# Side-chain swaps in a minibinder against a PRORP domain-containing protein

The target is the pentacotripeptide-repeat region of a PRORP domain-containing protein from Pentapetalae.

Target sequence: MVEGYRSNGKMEAAREVFEAMPQRNFFVWSSMISGYCKKGDVREAKFIFDRIPVRNLVNWNSLISGYAQNGFSEEALKAFGKMQAEGFEPDEVTVVSVLSACAQSGRLDVGKNIHDMLGHKRIKLSQIVLNALVDMSGHSWTVQGGS

Starting binder: SEERREGVEFVRENAKSHYRQALDSLDSRLEELEESDDDSDENRRRIRTIRRRRRTVRRDEREQLRQLRRMLR

Backbone model:
């Protein structure tokens, strides 16, 4: 309770600074999205996201990660679809967040499609991505480097 | 004020995390392209583009942190 109150005060102070900034690049926009997501306020994070004049991959990743971290798995997957429809290519951060959402929601069909996409796109599989794939499957379904 | 200082610090810390994440992503992409056997002009153009983006991200970071610091006055 006390900890939650202090977090709200920090976000309120951060919001006032944000609104007073003469220029805001997409990293500052994402810092606000992440801040609201950390306190569980994904609705406010979405409002900030919607205000971004020109979005980039960092902004999308912050929203998707925020949804996934807060248990809004279907929203994370929907945002992932919209990101791709707008022509943004997923990166390692995107994939980790979406696989987490798949694991939470039991959407193994989406997770398998992402796994297949990694093979076709030759996205480098870091240990973080490999761990996310394992967590999603519940089995030793790992990406093999060969055919 | 103290509230303004706290707000600036919160924005700064979260923004720094995003800058690092973006720089790490660009570094990973650059490493992949530099380690490939692809000697094409297209691949060299991709490498130059990523290096330019990395410089832009670092410059944007410095300017944003400077703006945030000025707001403490």
């Amino acid at each position: 309770m006390v900890e939650g109150y202090r977090s709200n005060g920090k976000m309120e102070a951060a919001r006032e600074v944000f609104e007073a900034m003469p220029q805001r690049n997409f990293f500052v926009w994402s810092s606000m999205i992440s801040g609201y997501c950390k306190k569980g306020d994904v609705r406010e994070a979405k409002f900030i996201f919607d205000r971004i004049p020109v979005r980039n991959l960092v902004n999308w990743n912050s929203l998707i990660s925020g949804y996934a971290q807060n248990g809004f798995s279907e929203e994370a997957l929907k945002a992932f679809g919209k990101m791709q429809a707008e022509g943004f290519e997923p990166d390692e951060v995107t994939v980790v967040s979406v696989l987490s959402a798949c694991a939470q929601s039991g959407r193994l069909d989406v997770g398998k499609n992402i796994h297949d996409m990694l093979g076709h796109k030759r996205i480098k599989l870091s240990q973080i991505v490999l761990n996310a794939l394992v967590d999603m499957s519940g089995h030793s379904w790992t990406v093999q480097g060969g055919s | 004020s103290e509230e303004r200082r706290e707000g600036v610090e919160f924005v700064r810390e979260n923004a720094k995390s995003h800058y690092r994440q973006a720089l790490d992503s660009l570094d990973s992409r650059l490493e992949e392209l530099e380690e490939s056997d692809d000697d094409s002009d297209e691949n060299r153009r991709r490498i130059r583009t990523i290096r330019r983006r990395r410089r832009t991200v670092r410059r944007d970071e410095r300017e944003q942190l400077r703006q945030l610091r000025r707001m403490l006055r």

All structures and effects are computed rather than measured, and come from comparing predicted interfaces.

## Helix 1 along the target face

The first mutant, E6K with A22V, is computed to be unfavorable, so the starting design remains the incumbent. There, E6 lies against target K10 and A22 against target F27. Lysine may repel K10 and valine may crowd F27, but the mutant has no reliable pose to confirm either.

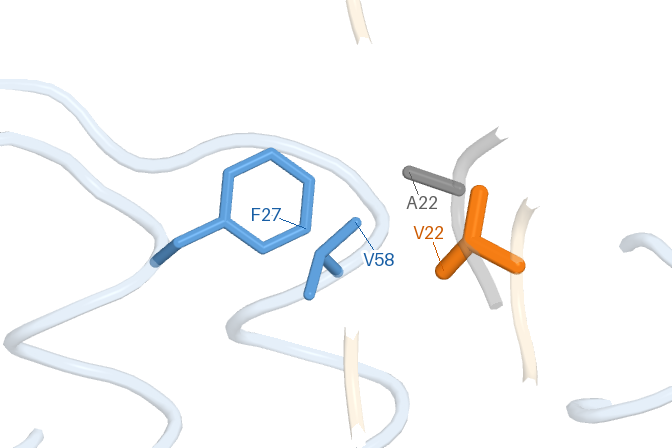
A22V near target F27 and V58, with the old side chain in gray, the new one in orange and target residues in blue. Each close-up shows one of several predicted models, with close polar atoms joined by dashes; some don't hold up in repeat predictions, and the text doesn't count them.

V8M, Y19T and A22W together are computed to be roughly neutral and are not kept. In the incumbent, V8 touches target V17, while Y19 hydrogen-bonds to target N25 and joins A22 against F27. The mutant's placement is too uncertain to show what replaces these contacts.

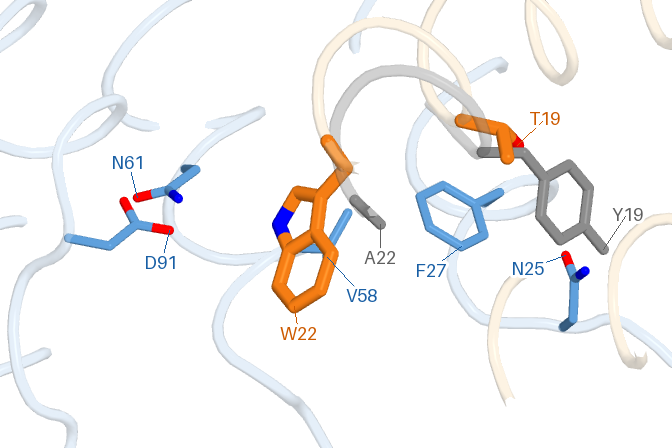
A22W and Y19T with target N25, F27, V58, N61 and D91.

Combining E3K, V8L and E31Q is computed to be unfavorable. Only V8 had a firm contact, with target V17; E3 grazes target A13 and E31 has no steady partner. With no dependable pose, the cause stays open.

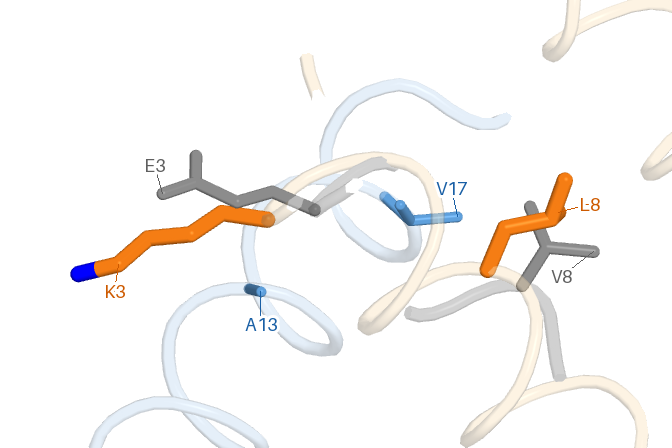
E3K and V8L beside target A13 and V17.

For F10S with E31Q, the computed effect is unfavorable. Binder F10 covers target K10, M11, A14 and G35, a surface that a small polar serine could leave exposed. The pose is uncertain, however, and E31Q may contribute.

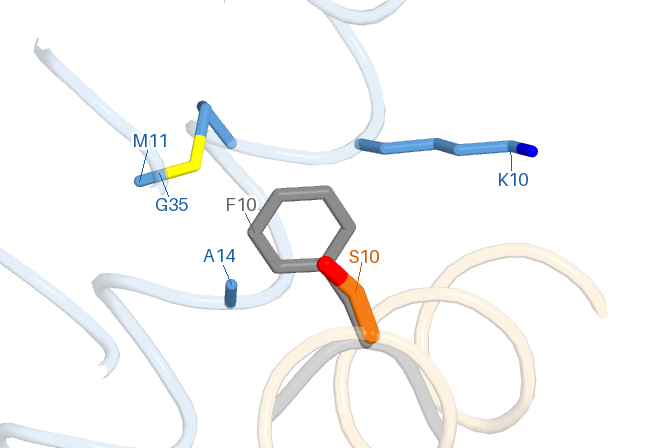
F10S with target K10, M11, A14 and G35.

A15S with E32D is computed to be strongly favorable and becomes the incumbent. Where A15 only brushed target F27 and S31, serine hydrogen-bonds to S31. E32 had no steady partner, whereas the shorter D32 forms a salt bridge with target K124. Binder N14 also gains hydrogen bonds to target S34, K38 and the S31 backbone, while Q64 leaves target N25. The added polar pairing plausibly explains the gain, though neither swap is isolated.

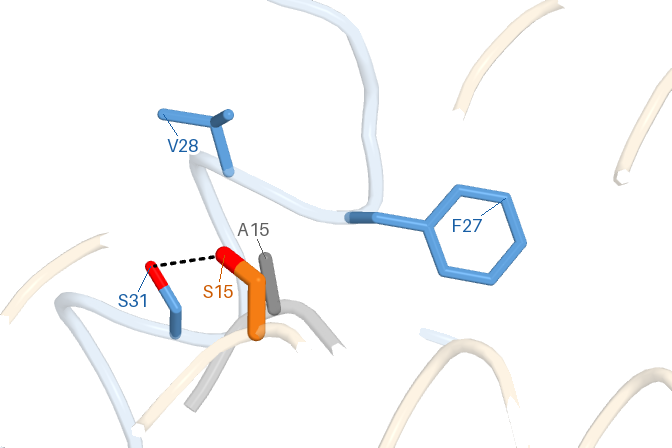
A15S near target F27, V28 and S31.

## Helix 2 and the target around V28

The mutant carrying D32N, D60R and Q64E is computed to be strongly unfavorable and cannot be placed reliably. Asparagine lacks the charge for the salt bridge to target K124. On helix 2, the swaps reverse a charge near target N25 and F27 and add one where Q64 met nonpolar target V28.

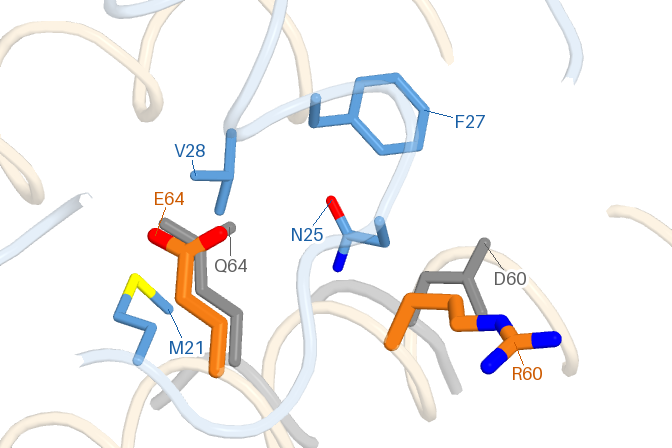
Q64E and D60R with target M21, N25, F27 and V28.

Pairing G7P with Q64N is likewise computed to be strongly unfavorable, with no trustworthy pose. G7 sits close to target A13, A14 and V17, and proline could distort helix 1 there. The shorter N64 may also fall short of target V28.

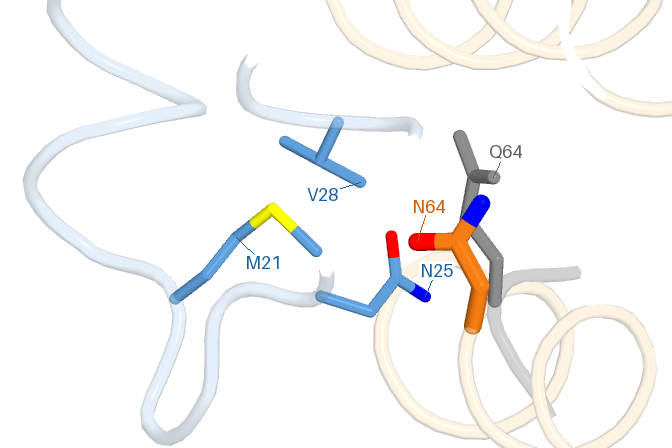
Q64N near target M21, N25 and V28.

## Helix 1 from target K10 to F27

E3D, S15Q and Y19R are computed to be strongly unfavorable as a set. D3 escapes the like-charge approach of E3 to target E16, but Q15 trades the hydrogen bond to target S31 for packing on F27 and V28. R19 keeps target F27 and loses the bond to N25, and binder N14 releases target K38. New contacts from binder V11, H18 and Q64 apparently do not compensate.

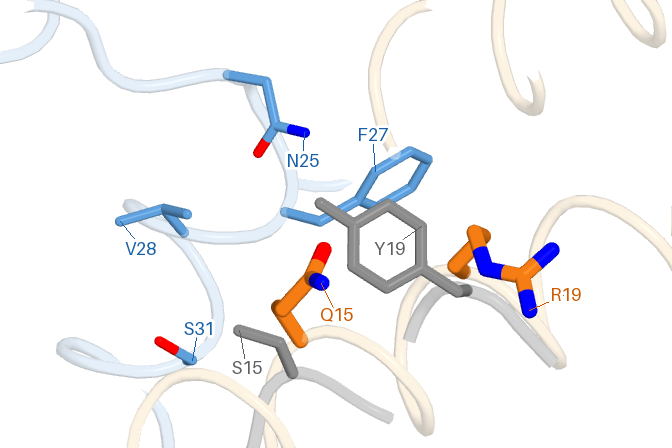
S15Q and Y19R with target N25, F27, V28 and S31.

The computed effect of V8Y with V11S is strongly unfavorable. Both valines rest on target V17, and V11 also meets A14. A bulky ring and a small hydroxyl may fit this nonpolar patch poorly, although the mutant's pose is unresolved.

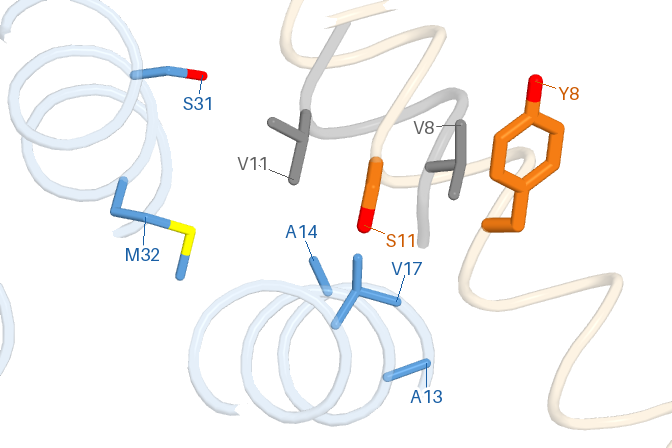
V11S and V8Y with target A13, A14, V17, S31 and M32.

E9R, F10T and E35N are computed to be favorable, and all pass into the incumbent. Positions 9 and 35 have no steady target contact before or after. T10 retains target K10 and A14 but gives up M11, while binder E6 settles against target K10 and A13. Binder N14 loses its bonds to target S34 and K38, so the contacts do not readily explain the gain.

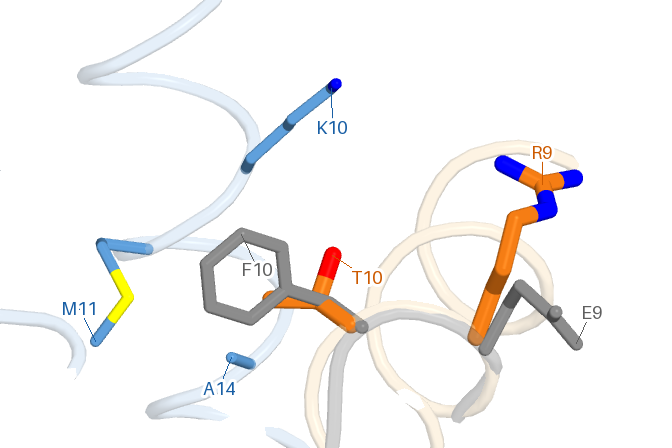
F10T and E9R near target K10, M11 and A14.

## The middle of the interface and its flanks

Q21A with Q64M is computed to be unfavorable. Alanine loses the contact that binder Q21 made with target V93. M64 packs against target V28, whereas Q64 by now only skims M21, N25 and V28. The lost V93 contact is a possible cause, but the swaps are not separated.

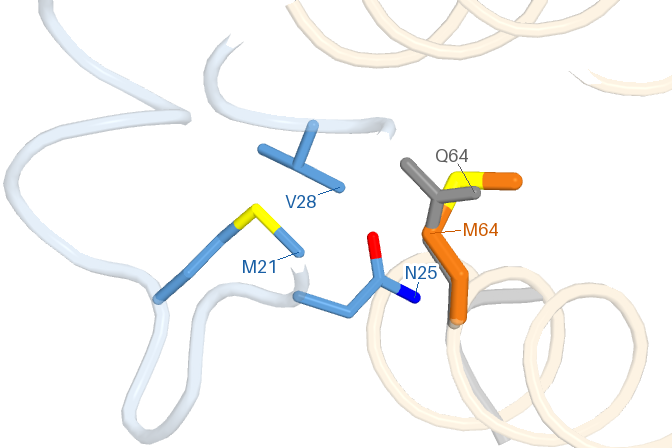
Q64M with target M21, N25 and V28.

A mutant with H18Y, S28E and R46D is computed to be strongly unfavorable. Histidine hydrogen-bonds to target S34 and the S30 backbone; tyrosine spreads over target F27, S30, S31, V58 and S62 but makes neither bond. E28 loses serine's light touch on target K124, and D46 removes a like-charge approach to target R122 without pairing with it. Broader packing may be a poor substitute for the histidine's bonds.

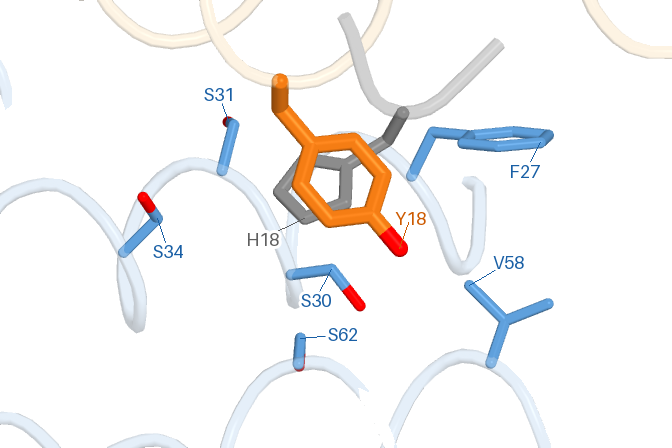
H18Y among target F27, S30, S31, S34, V58 and S62.

Together, G7V, N14M and L68M are computed to be strongly unfavorable, and no credible pose emerges. Valine adds bulk where glycine lies close to target A13, A14 and V17, which may hold helix 1 away. The other swaps replace N14 against target S31 and L68 against target M21.

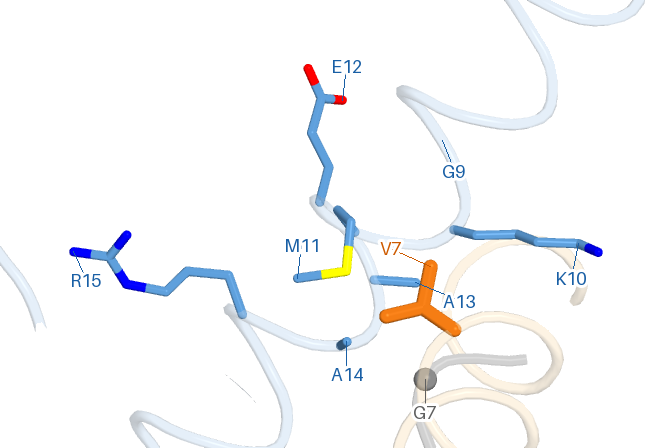
G7V, laid onto the incumbent's pose, beside target residues G9 through R15.

For E3Q, S15Q and R53F, the computed result is strongly unfavorable. Q3 turns the like-charge approach to target E16 into a hydrogen bond, binder D60 gains one to target N25, and position 53 stays out of contact. Q15, however, touches target S31 without serine's hydrogen bond. Both mutants with S15Q lose this bond and fare badly, suggesting that serine suits the site.

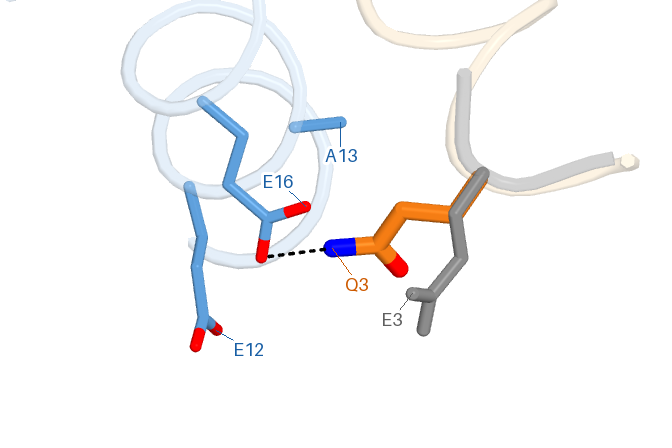
E3Q near target E12, A13 and E16.

K16L, Y19I and Q64M are computed to be favorable and yield a new incumbent. Position 16 remains without a steady partner. I19 keeps tyrosine's packing on target F27 but not its bond to N25, which now hydrogen-bonds to the backbone of binder D60. Binder H18 gains contact with F27, and M64 again rests on target V28. Nonpolar packing plausibly helps, but Q64M also appeared in an unfavorable mutant, so it cannot take the credit alone.

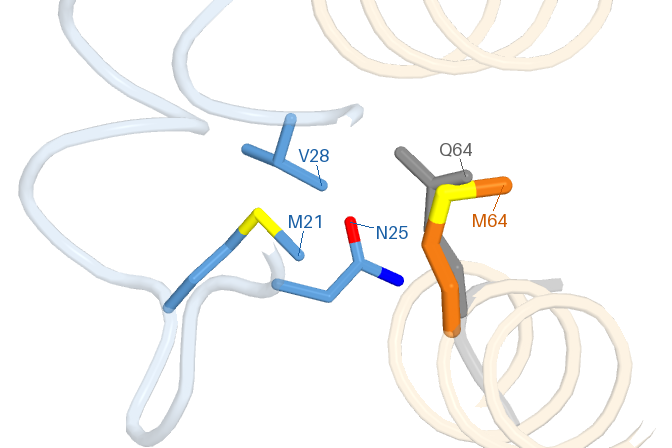
Q64M beside target M21, N25 and V28.

## The N-terminal half of helix 1

The combination of E3V, G7E and V11M is computed to be strongly unfavorable and has no reliable pose. V3 removes the charge near target E16, but E7 and M11 enlarge side chains facing target A14 and V17. Crowding is a reasonable guess.

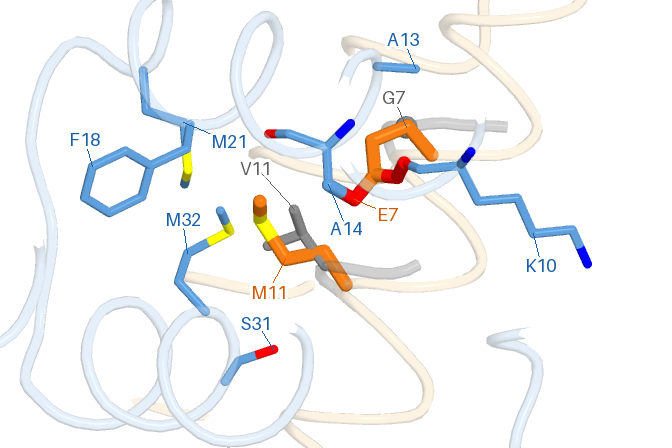
V11M and G7E with target K10, A13, A14, F18, M21, S31 and M32.

Introducing T10F, I19F and Q21F is computed to be strongly unfavorable. F10 extends from target A14 onto K10 and M11, F19 stays on target F27, and F21 packs on target V93, which glutamine now only grazed. Meanwhile, binder H18 loses its bond to the target S30 backbone, binder S28 its bond to target K124, and binder E6 its contact with target A13. The rings may shift helix 1 out of its polar fit.

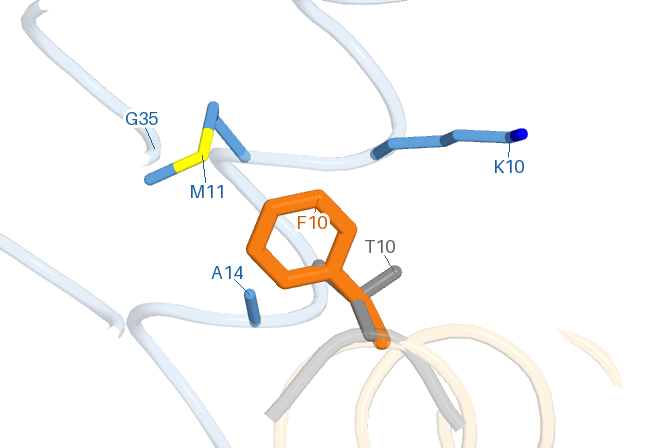
T10F with target K10, M11, A14 and G35.

## What the target asks of a binder

The best design carries E9R, F10T, A15S, K16L, Y19I, E32D, E35N and Q64M. Its predicted interface is confident and is computed to be much more favorable than that of the start.

Final binder: SEERREGVRTVRENSLSHIRQALDSLDSRLEDLENSDDDSDENRRRIRTIRRRRRTVRRDEREMLRQLRRMLR

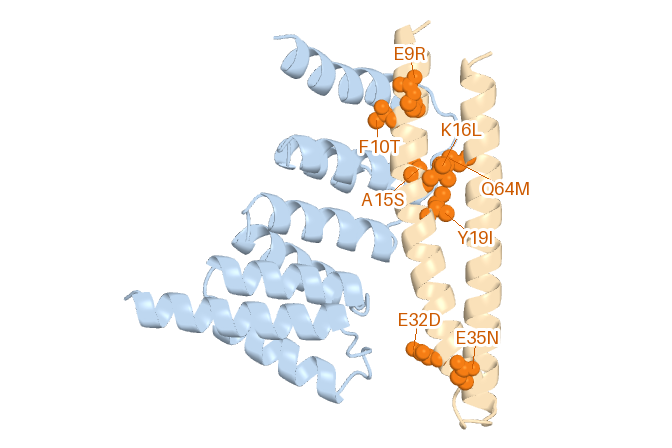
The final complex, with the target in pale blue, the binder in pale orange and side chains that differ from the start as orange spheres.

Because the swaps came in groups, preferences at single positions are inferences. The predictions favor a polar center on helix 1, with binder N14 and S15 bonding to target S31, and H18 to target S30 and S34. Farther along, binder S28 and acidic D32 engage target K124.

Around this center, the predictions favor modest, mostly nonpolar side chains. Binder V8, T10 and V11 cover target A14 and V17, while I19, A22 and V57 surround target F27. On helix 2, M64 meets target V28, L68 and M71 meet target M21, and the D60 backbone bonds to target N25.

The predictions argue against replacing binder G7, lengthening S15 to glutamine, changing H18 to tyrosine, neutralizing D32, or placing phenylalanines at 10, 19 and 21 together. Mutants that add packing while giving up the central hydrogen bonds are computed to be strongly unfavorable.